# Fitting a minibinder to a DUF190 domain-containing protein

A phenylalanine presents its aromatic ring from a strand of the target, an archaeal DUF190 domain-containing protein. The surrounding site mixes aliphatic side chains with polar and charged ones, and a 69-residue helical minibinder is modelled against it.

Target sequence, possibly a single domain of the protein: MNKIRTGALISFKVAGKNNHTKINRFCRDFYGYNDKSNKGKYIYKRDGFLNRYPHIKVQRGLIIIRIEDAEEIITLLEKYDAEIFMREIILLHADTEALNRSLNEKHTKKHMLNELE

Starting binder sequence: SEEERRQWEALFAVLRSLLQALRQGELSEEDQPIVAGIMEQALQEADPENRPEVQRLLDEFREVRRRLS

This is the structural model for those sequences.
């Protein structure tokens, strides 16, 4: 049951203090957003890049992911010129369970999406 | 909500782990201000229920940092 004992703690801040459009675009692309249609009658959740990976969103700009996913996430963050702090941490039992649940969901979606790509 | 409760549990576990890393000499001088910033952001965003513990952790982090400098 507890197959994940360590994780990657990643803290990031997108460089662009004078470019609010860049920061907002990053947040929408990375975290996702709610898309309103038909004059706000419908709200659609648009998944972000982070939704492709099992993760725990600890706070804005601070996440826990699997170690094996860290390189891909860091590479994306570097494309947005993010300031990045990363540390391996020992996961609490509850965090391990949360990542395992997200992993099961991502395996199903990844399998289907790989067939479409 | 249950999701907010889990997020705060995860945050506290992270903050406690980072404080312990400082105590054990495992945080570089370069990383210490970054970690302080993580705690300061948590304090800024904390509701009244969670704010006292975040403040306690930040105060302890600052005190340990001061003794190391």
């Amino acid at each position: 049951m507890n197959k994940i004992r360590t994780g990657a703690l990643i803290s990031f801040k997108v460089a662009g203090k004078n470019n609010h459009t860049k920061i907002n675009r990053f947040c929408r692309d990375f975290y996702g957003y709610n898309d309103k249609s038909n004059k706000g009658k419908y709200i659609y959740k648009r998944d972000g890049f982070l939704n492709r990976y099992p993760h725990i969103k600890v706070q804005r700009g601070l996440i826990i992911i699997r170690i094996e996913d860290a390189e891909e996430i860091i590479t994306l963050l570097e494309k947005y010129d993010a300031e990045i702090f990363m540390r391996e941490i020992i996961l609490l039992h509850a965090d391990t369970e949360a990542l395992n649940r997200s992993l099961n969901e991502k395996h199903t979606k990844k399998h289907m999406l790989n067939e479409l790509e | 909500s249950e999701e907010e409760r889990r997020q705060w549990e995860a945050l506290f576990a992270v903050l406690r782990s980072l404080l312990q890393a400082l105590r054990q000499g495992e945080l570089s001088e370069e990383d210490q201000p970054i970690v302080a910033g993580i705690m300061e952001q948590a304090l800024q965003e904390a509701d009244p229920e969670n704010r006292p513990e975040v403040q306690r952790l930040l105060d302890e982090f600052r005190e340990v940092r001061r003794r190391l400098s």

However plausible they look, all structures and binding effects here are computed, not measured.

At the start, the binder's first helix lies against target Leu9, Val58 and Leu92, the following loop reaches target Arg87, and the second helix meets target Gln59, Arg60, Leu62 and that phenylalanine, Phe85. Every substitution is in the binder. Each mutant is made from, and compared with, the best design so far, called the working design.

## The loop and its flanking helices

Q: Binder Ser17 grazes target Ile89, and binder Glu26 forms a salt bridge with target Arg87. Is p.Ser17Ala/p.Glu26Pro predicted to hold the target more firmly than the starting design does?

A: No, far less firmly, and the mutant cannot be placed reliably. Proline removes a charge and restricts the loop's backbone, a plausible cause, though its effect cannot be separated from the alanine's.

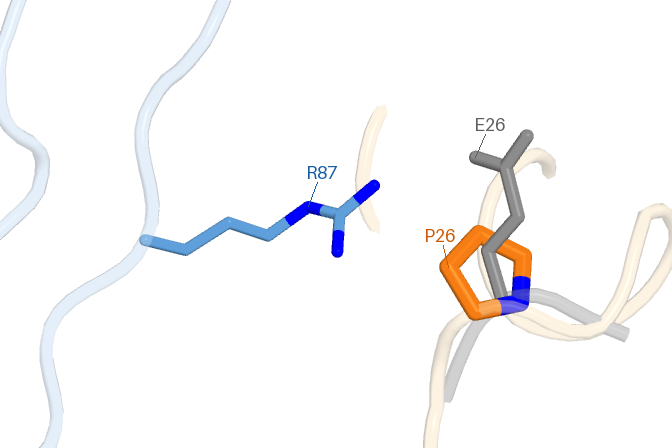
Substitution p.Glu26Pro is laid onto the earlier pose beside target Arg87, with the old side chain gray, the new one orange and the target residue blue. Throughout, dashed lines are the polar contacts of just the one model drawn; the text goes by what most predictions agree on, which may be fewer bonds.

Q: In the second helix, Val35 brushes target Phe85, while Ile38 rests against target Leu62 and Phe85 and makes a backbone hydrogen bond to target Gln59. What happens to predicted binding with p.Val35Ile/p.Ile38Val?

A: It gets much weaker, and no dependable complex emerges. The pair leaves the composition unchanged, which suggests that the placement of hydrophobic bulk matters here.

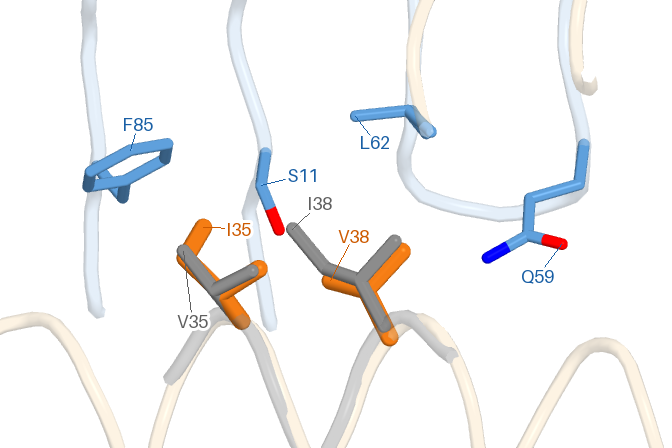
Substitutions p.Val35Ile/p.Ile38Val are laid onto the earlier pose near target Ser11, Gln59, Leu62 and Phe85.

Q: Binder Ala21 just reaches target Arg87 from the first helix, and binder Ile34 leans on target Phe85 from the second. Would p.Ala21Thr/p.Ile34Thr be expected to bind any differently from the working design?

A: Yes, far more weakly, with its position left uncertain. A hydroxyl beside the aromatic ring may be costly to bury, but either threonine could be responsible.

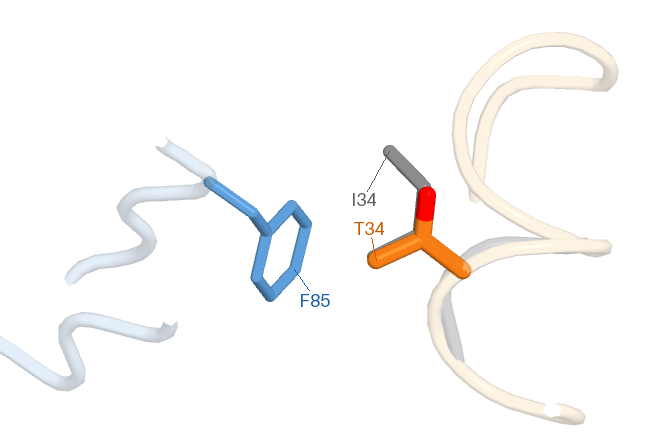
Substitution p.Ile34Thr is laid onto the earlier pose beside target Phe85.

## Around target Val58, Gln59 and Arg60

Q: Binder Gln44, in the second helix, has no lasting contact with the target. Does p.Gln44Glu leave the target more firmly bound in the prediction?

A: Yes, more firmly, and it joins the working design. Glu44 makes no lasting contact either, but its neighbour Glu45 gains a salt bridge with target Arg60. The benefit seems indirect, perhaps from extra negative charge in the arginine's vicinity.

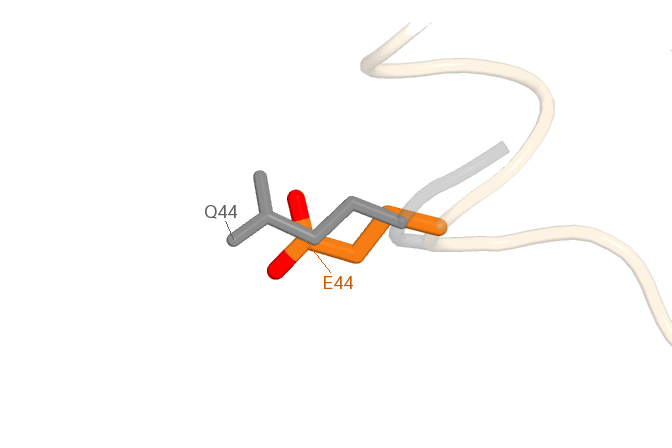
Substitution p.Gln44Glu is shown with no target residue near enough to draw.

Q: Leu11, in the binder's first helix, sits against target Val58. What happens to modelled binding if we go with p.Leu11Asn?

A: It weakens greatly. Asn11 still touches target Val58 and adds a hydrogen bond to its backbone, but binder Glu45 loses its bridge to target Arg60. The new bond probably cannot repay the cost of putting an amide in a hydrophobic contact.

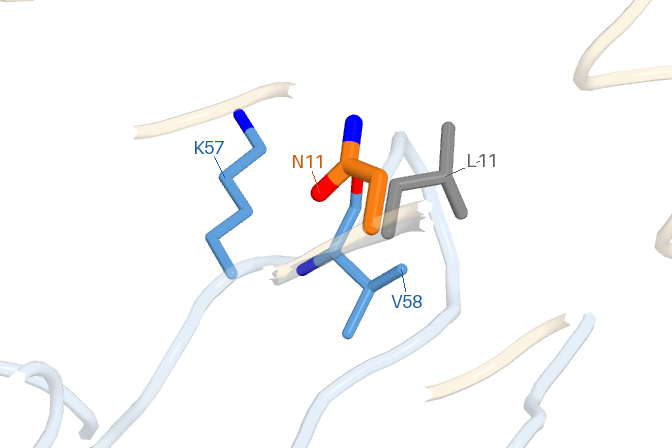
Substitution p.Leu11Asn appears near target Lys57 and Val58, with the old binder laid onto the new pose.

Q: Binder Ala42 lightly touches target Gln59, and binder Glu45 pairs with target Arg60. Would p.Ala42Tyr/p.Glu45Leu alter predicted binding?

A: Yes, it becomes far weaker, with no trustworthy bound arrangement. Tyrosine may crowd the interface, and leucine removes a negative charge near the arginine; either or both could matter.

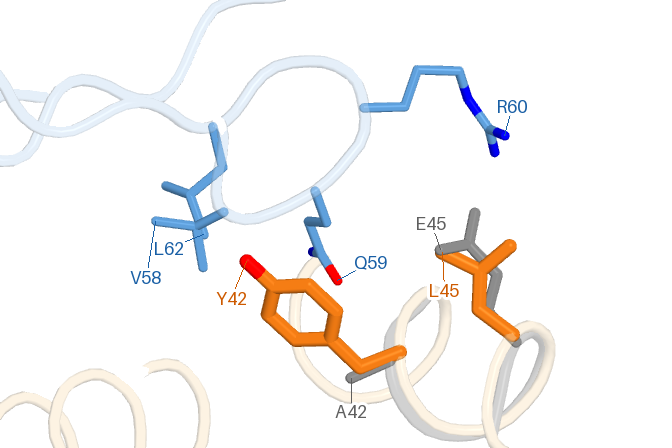
Substitutions p.Ala42Tyr/p.Glu45Leu are laid onto the earlier pose near target Val58, Gln59, Arg60 and Leu62.

## The hydrophobic face of the strands

Q: Binder Arg6 has no persistent target contact in the working design, while binder Ile34 lies on target Phe85. Is p.Arg6Lys/p.Ile34Leu expected to grip the target more firmly?

A: No, much less firmly, and its placement is unresolved. Both substitutions look conservative, but leucine branches differently from isoleucine and may fit the ring less well. The lysine cannot be ruled out.

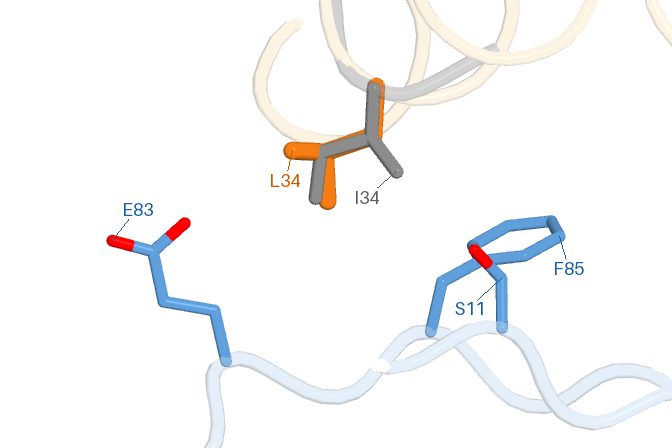
Substitution p.Ile34Leu is shown with target Ser11, Glu83 and Phe85.

Q: Binder Ile38 now contacts target Leu62 and keeps its backbone hydrogen bond to target Gln59. What does p.Ile38Thr do to predicted binding?

A: Binding gets far weaker, and no convincing complex forms. Threonine keeps the branched shape but is smaller and polar, so this position probably depends on a well-fitted hydrocarbon side chain.

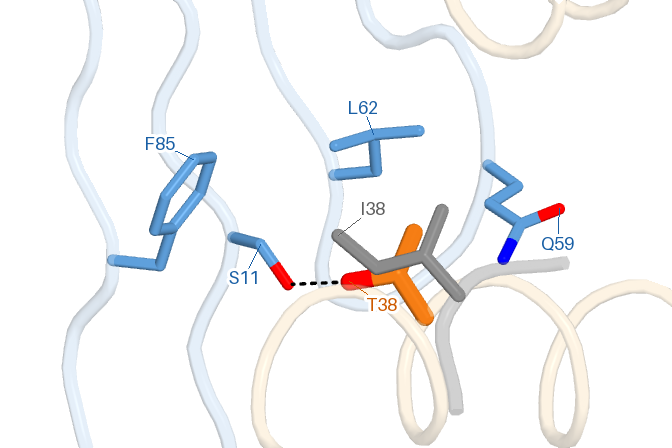
Substitution p.Ile38Thr is shown with target Ser11, Gln59, Leu62 and Phe85.

Q: Val14, in the binder's first helix, nestles against target Leu9 and Val58. Would p.Val14Met bind any differently in the prediction?

A: Yes, much more weakly, without a settled position on the target. Methionine is also hydrophobic, so the likely trouble is a longer side chain in a space suited to a compact one.

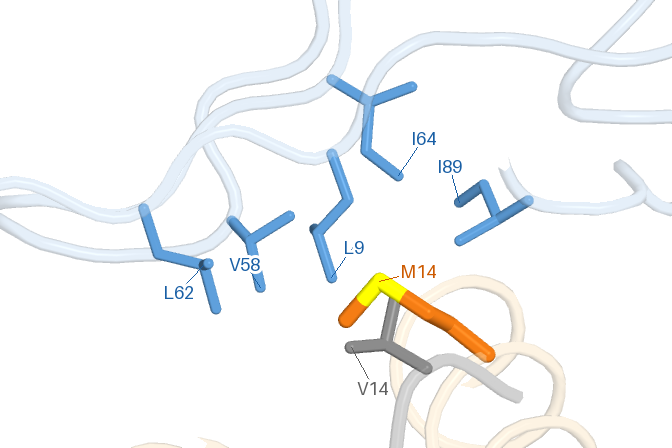
Substitution p.Val14Met is shown among target Leu9, Val58, Leu62, Ile64 and Ile89.

## The rim at target Arg60

Q: Binder Glu45 forms a salt bridge with target Arg60. Is p.Glu45Ala predicted to hold the target more firmly than the working design does?

A: No, far less firmly, and the binder cannot be located with confidence. Losing a negative, polar group at this rim may be the cost, although that does not prove the bridge itself is required.

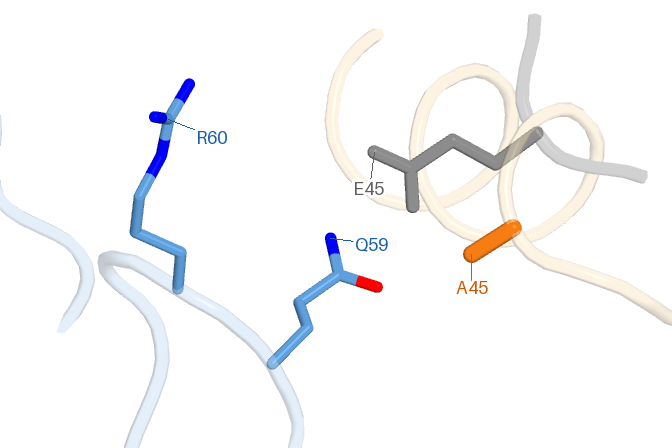
Substitution p.Glu45Ala is shown beside target Gln59 and Arg60.

Q: Starting again from binder Glu45 paired with target Arg60, what happens to computed binding with p.Glu45Asp?

A: It improves, and Asp45 is carried forward alongside Glu44. The shorter side chain gives up the salt bridge and only skims target Gln59, while binder Ile38 gains contact with target Ser11. Read with the alanine result, this suggests that an acidic group helps even without direct pairing, and that a shorter one may let the helix settle better.

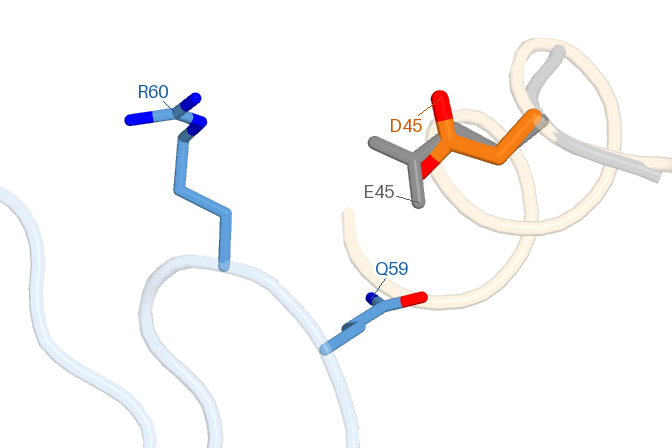
Substitution p.Glu45Asp is shown beside target Gln59 and Arg60.

## The surface around target Leu9 and Phe85

Q: Binder Ala13 touches target Leu92, and binder Ile34 now lies against target Glu83 and Phe85. Would p.Ala13Ile/p.Ile34Leu change the expected binding?

A: Yes, it becomes much weaker. Both new residues keep the old partners, and binder Leu11 and Ile38 even gain contacts with target Gln59 and Phe85, respectively. The contacts do not explain the loss. Leu34 has now appeared in two poorly faring mutants, but never alone.

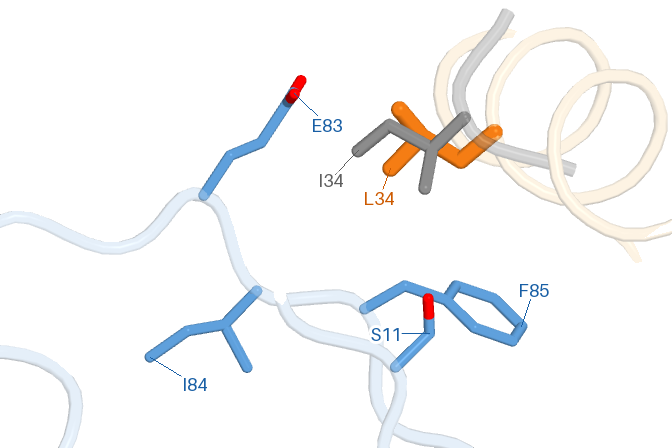
Substitution p.Ile34Leu is shown with target Ser11, Glu83, Ile84 and Phe85.

Q: Leu18, in the binder's first helix, spans target Leu9 and Phe85. Does p.Leu18Ala give a firmer predicted hold?

A: No, a far looser one, with no reliable bound structure. Alanine is probably too short to reach across these residues, leaving a gap in the hydrophobic centre.

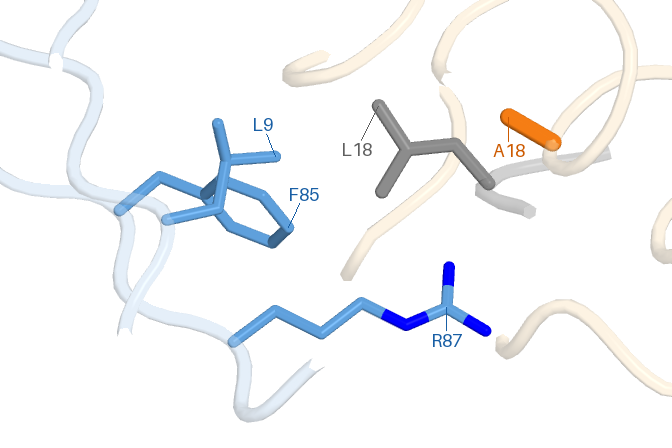
Substitution p.Leu18Ala is shown with target Leu9, Phe85 and Arg87.

Q: Binder Ile38 fits against target Ser11 and Leu62, with its backbone hydrogen bond to target Gln59. What happens to modelled binding with p.Ile38Phe?

A: It drops sharply, and the arrangement of the complex becomes uncertain. The ring is presumably too bulky. Since threonine also fares badly here, the position seems to need both a particular size and a nonpolar surface.

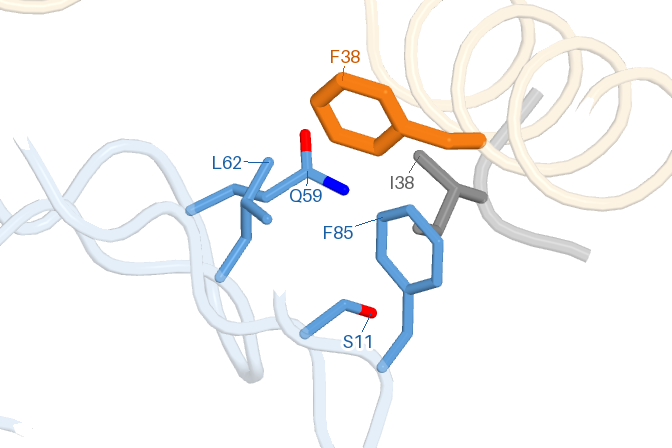
Substitution p.Ile38Phe is shown with target Ser11, Gln59, Leu62 and Phe85.

Q: Binder Val14 rests on target Leu9, and binder Glu26 bridges to target Arg87. Would p.Val14Phe/p.Glu26Phe be predicted to bind any differently?

A: Yes, far more weakly, and no credible placement results. Crowding at position 14 would agree with the methionine result, and a lost charge at 26 with the proline mutant, but their shares are unknown.

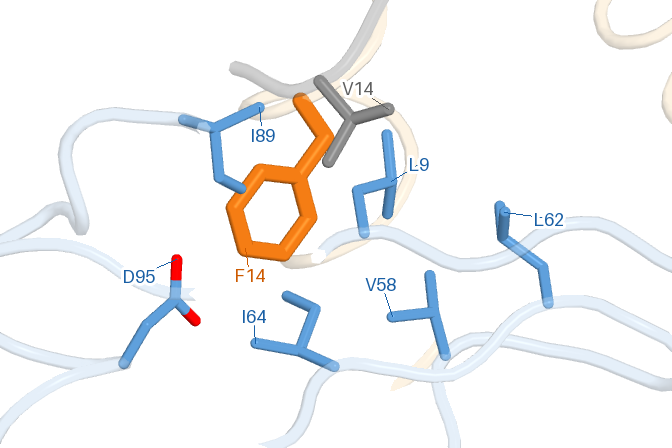
Substitution p.Val14Phe is shown among target Leu9, Val58, Leu62, Ile64, Ile89 and Asp95.

Q: Binder Leu18 contacts target Leu9 and Phe85. Binder Gln41 lies along target Gln59 and Arg60, hydrogen bonding to the latter's backbone. Is p.Leu18Phe/p.Gln41Asn expected to bind more firmly?

A: No, much less firmly. Phe18 keeps the same partners, but Asn41 loses the hydrogen bond and scarcely reaches target Gln59. Binder Leu27 and Val35 come off target Phe85, target Arg87 trades binder Glu26 for binder Asp31 as its salt-bridge partner, and binder Arg6 approaches the similarly charged target Arg101. The larger ring, the shorter amide or both may be shifting the binder's seat.

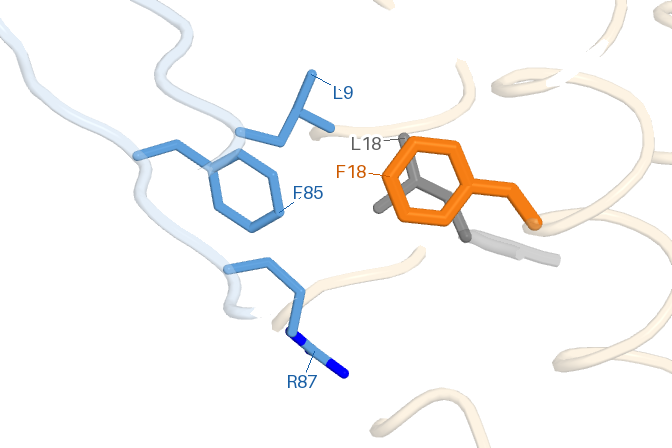
Substitution p.Leu18Phe is shown with target Leu9, Phe85 and Arg87.

## The polar borders of the site

Q: Asp31, early in the binder's second helix, lies against target Phe85. What happens to predicted binding if we go with p.Asp31Gln?

A: It gets much weaker. Gln31 still touches the ring, so the contacts offer no explanation. Aspartate may help stabilize the start of the helix or complement the positive charge of target Arg87.

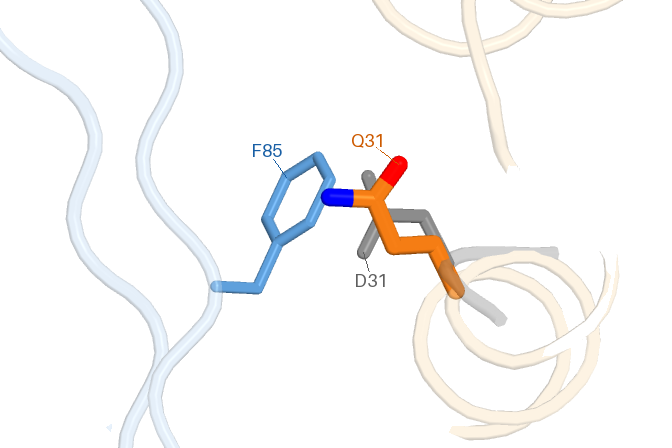
Substitution p.Asp31Gln is shown beside target Phe85.

Q: Ala10, in the binder's first helix, only grazes target Leu92 and Asp95, and Glu30, in the binder's loop, has no regular target partner. Would p.Ala10Thr/p.Glu30Arg bind any differently in the prediction?

A: Yes, more strongly, and both substitutions are kept. Thr10 sits against target Asp95 and hydrogen bonds to it, Arg30 hydrogen bonds to the backbone of target Ile84, and binder Ala21 closes onto target Arg87. Adding polar contacts at little-used borders probably helps, though neither substitution can take the credit alone.

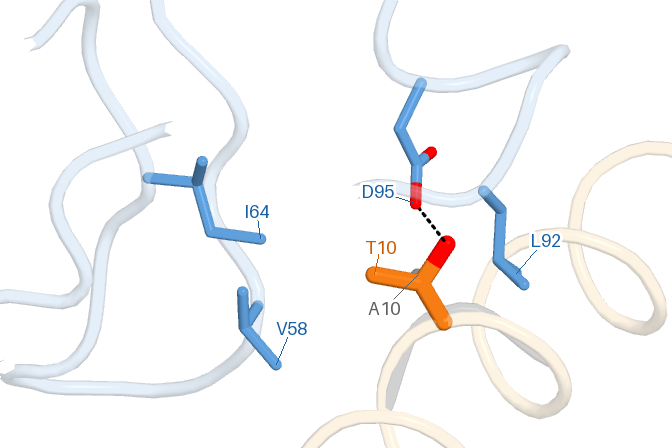
Substitution p.Ala10Thr is shown with target Val58, Ile64, Leu92 and Asp95.

## The whole interface

The best design overall carries p.Ala10Thr/p.Glu30Arg/p.Gln44Glu/p.Glu45Asp. It is predicted to bind far better than the starting design, with a confidently modelled interface.

Final binder sequence: SEEERRQWETLFAVLRSLLQALRQGELSERDQPIVAGIMEQALEDADPENRPEVQRLLDEFREVRRRLS

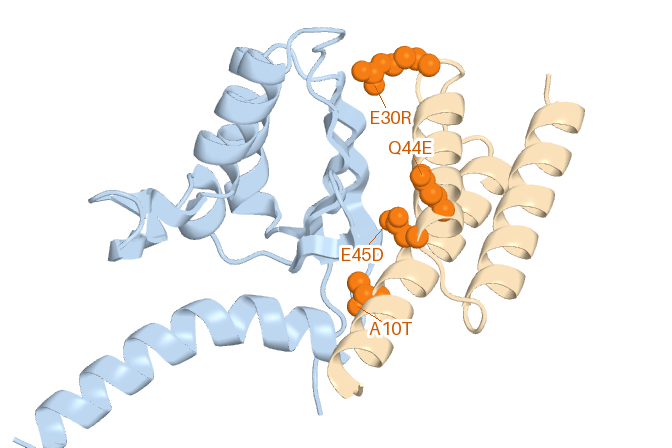
The final complex shows the target in pale blue and the binder in pale orange, with side chains that differ from the start as orange spheres.

The predictions favor a closely fitted hydrophobic centre: binder Leu11 on target Val58, a compact Val14 on target Leu9, Leu18 across target Leu9 and Phe85, and Ile38 against target Ser11 and Leu62. Single substitutions support each of these. Binder Leu27, Ile34 and Val35 add to the cover over target Phe85, though their individual contributions are untested.

Around that centre, the predictions favor aspartate at binder positions 31 and 45 and glutamate at 44. Evidence from paired substitutions also supports hydrogen-bond donors at binder positions 10 and 30, Glu26 opposite target Arg87, and a Gln41 long enough to reach the backbone of target Arg60.

They disfavor making the central side chains polar, shorter or bulkier, and removing the acidic groups at binder positions 31 and 45. In these models, the target is best served by preserving the fit of the hydrophobic centre and adjusting charge and hydrogen bonding at its edges.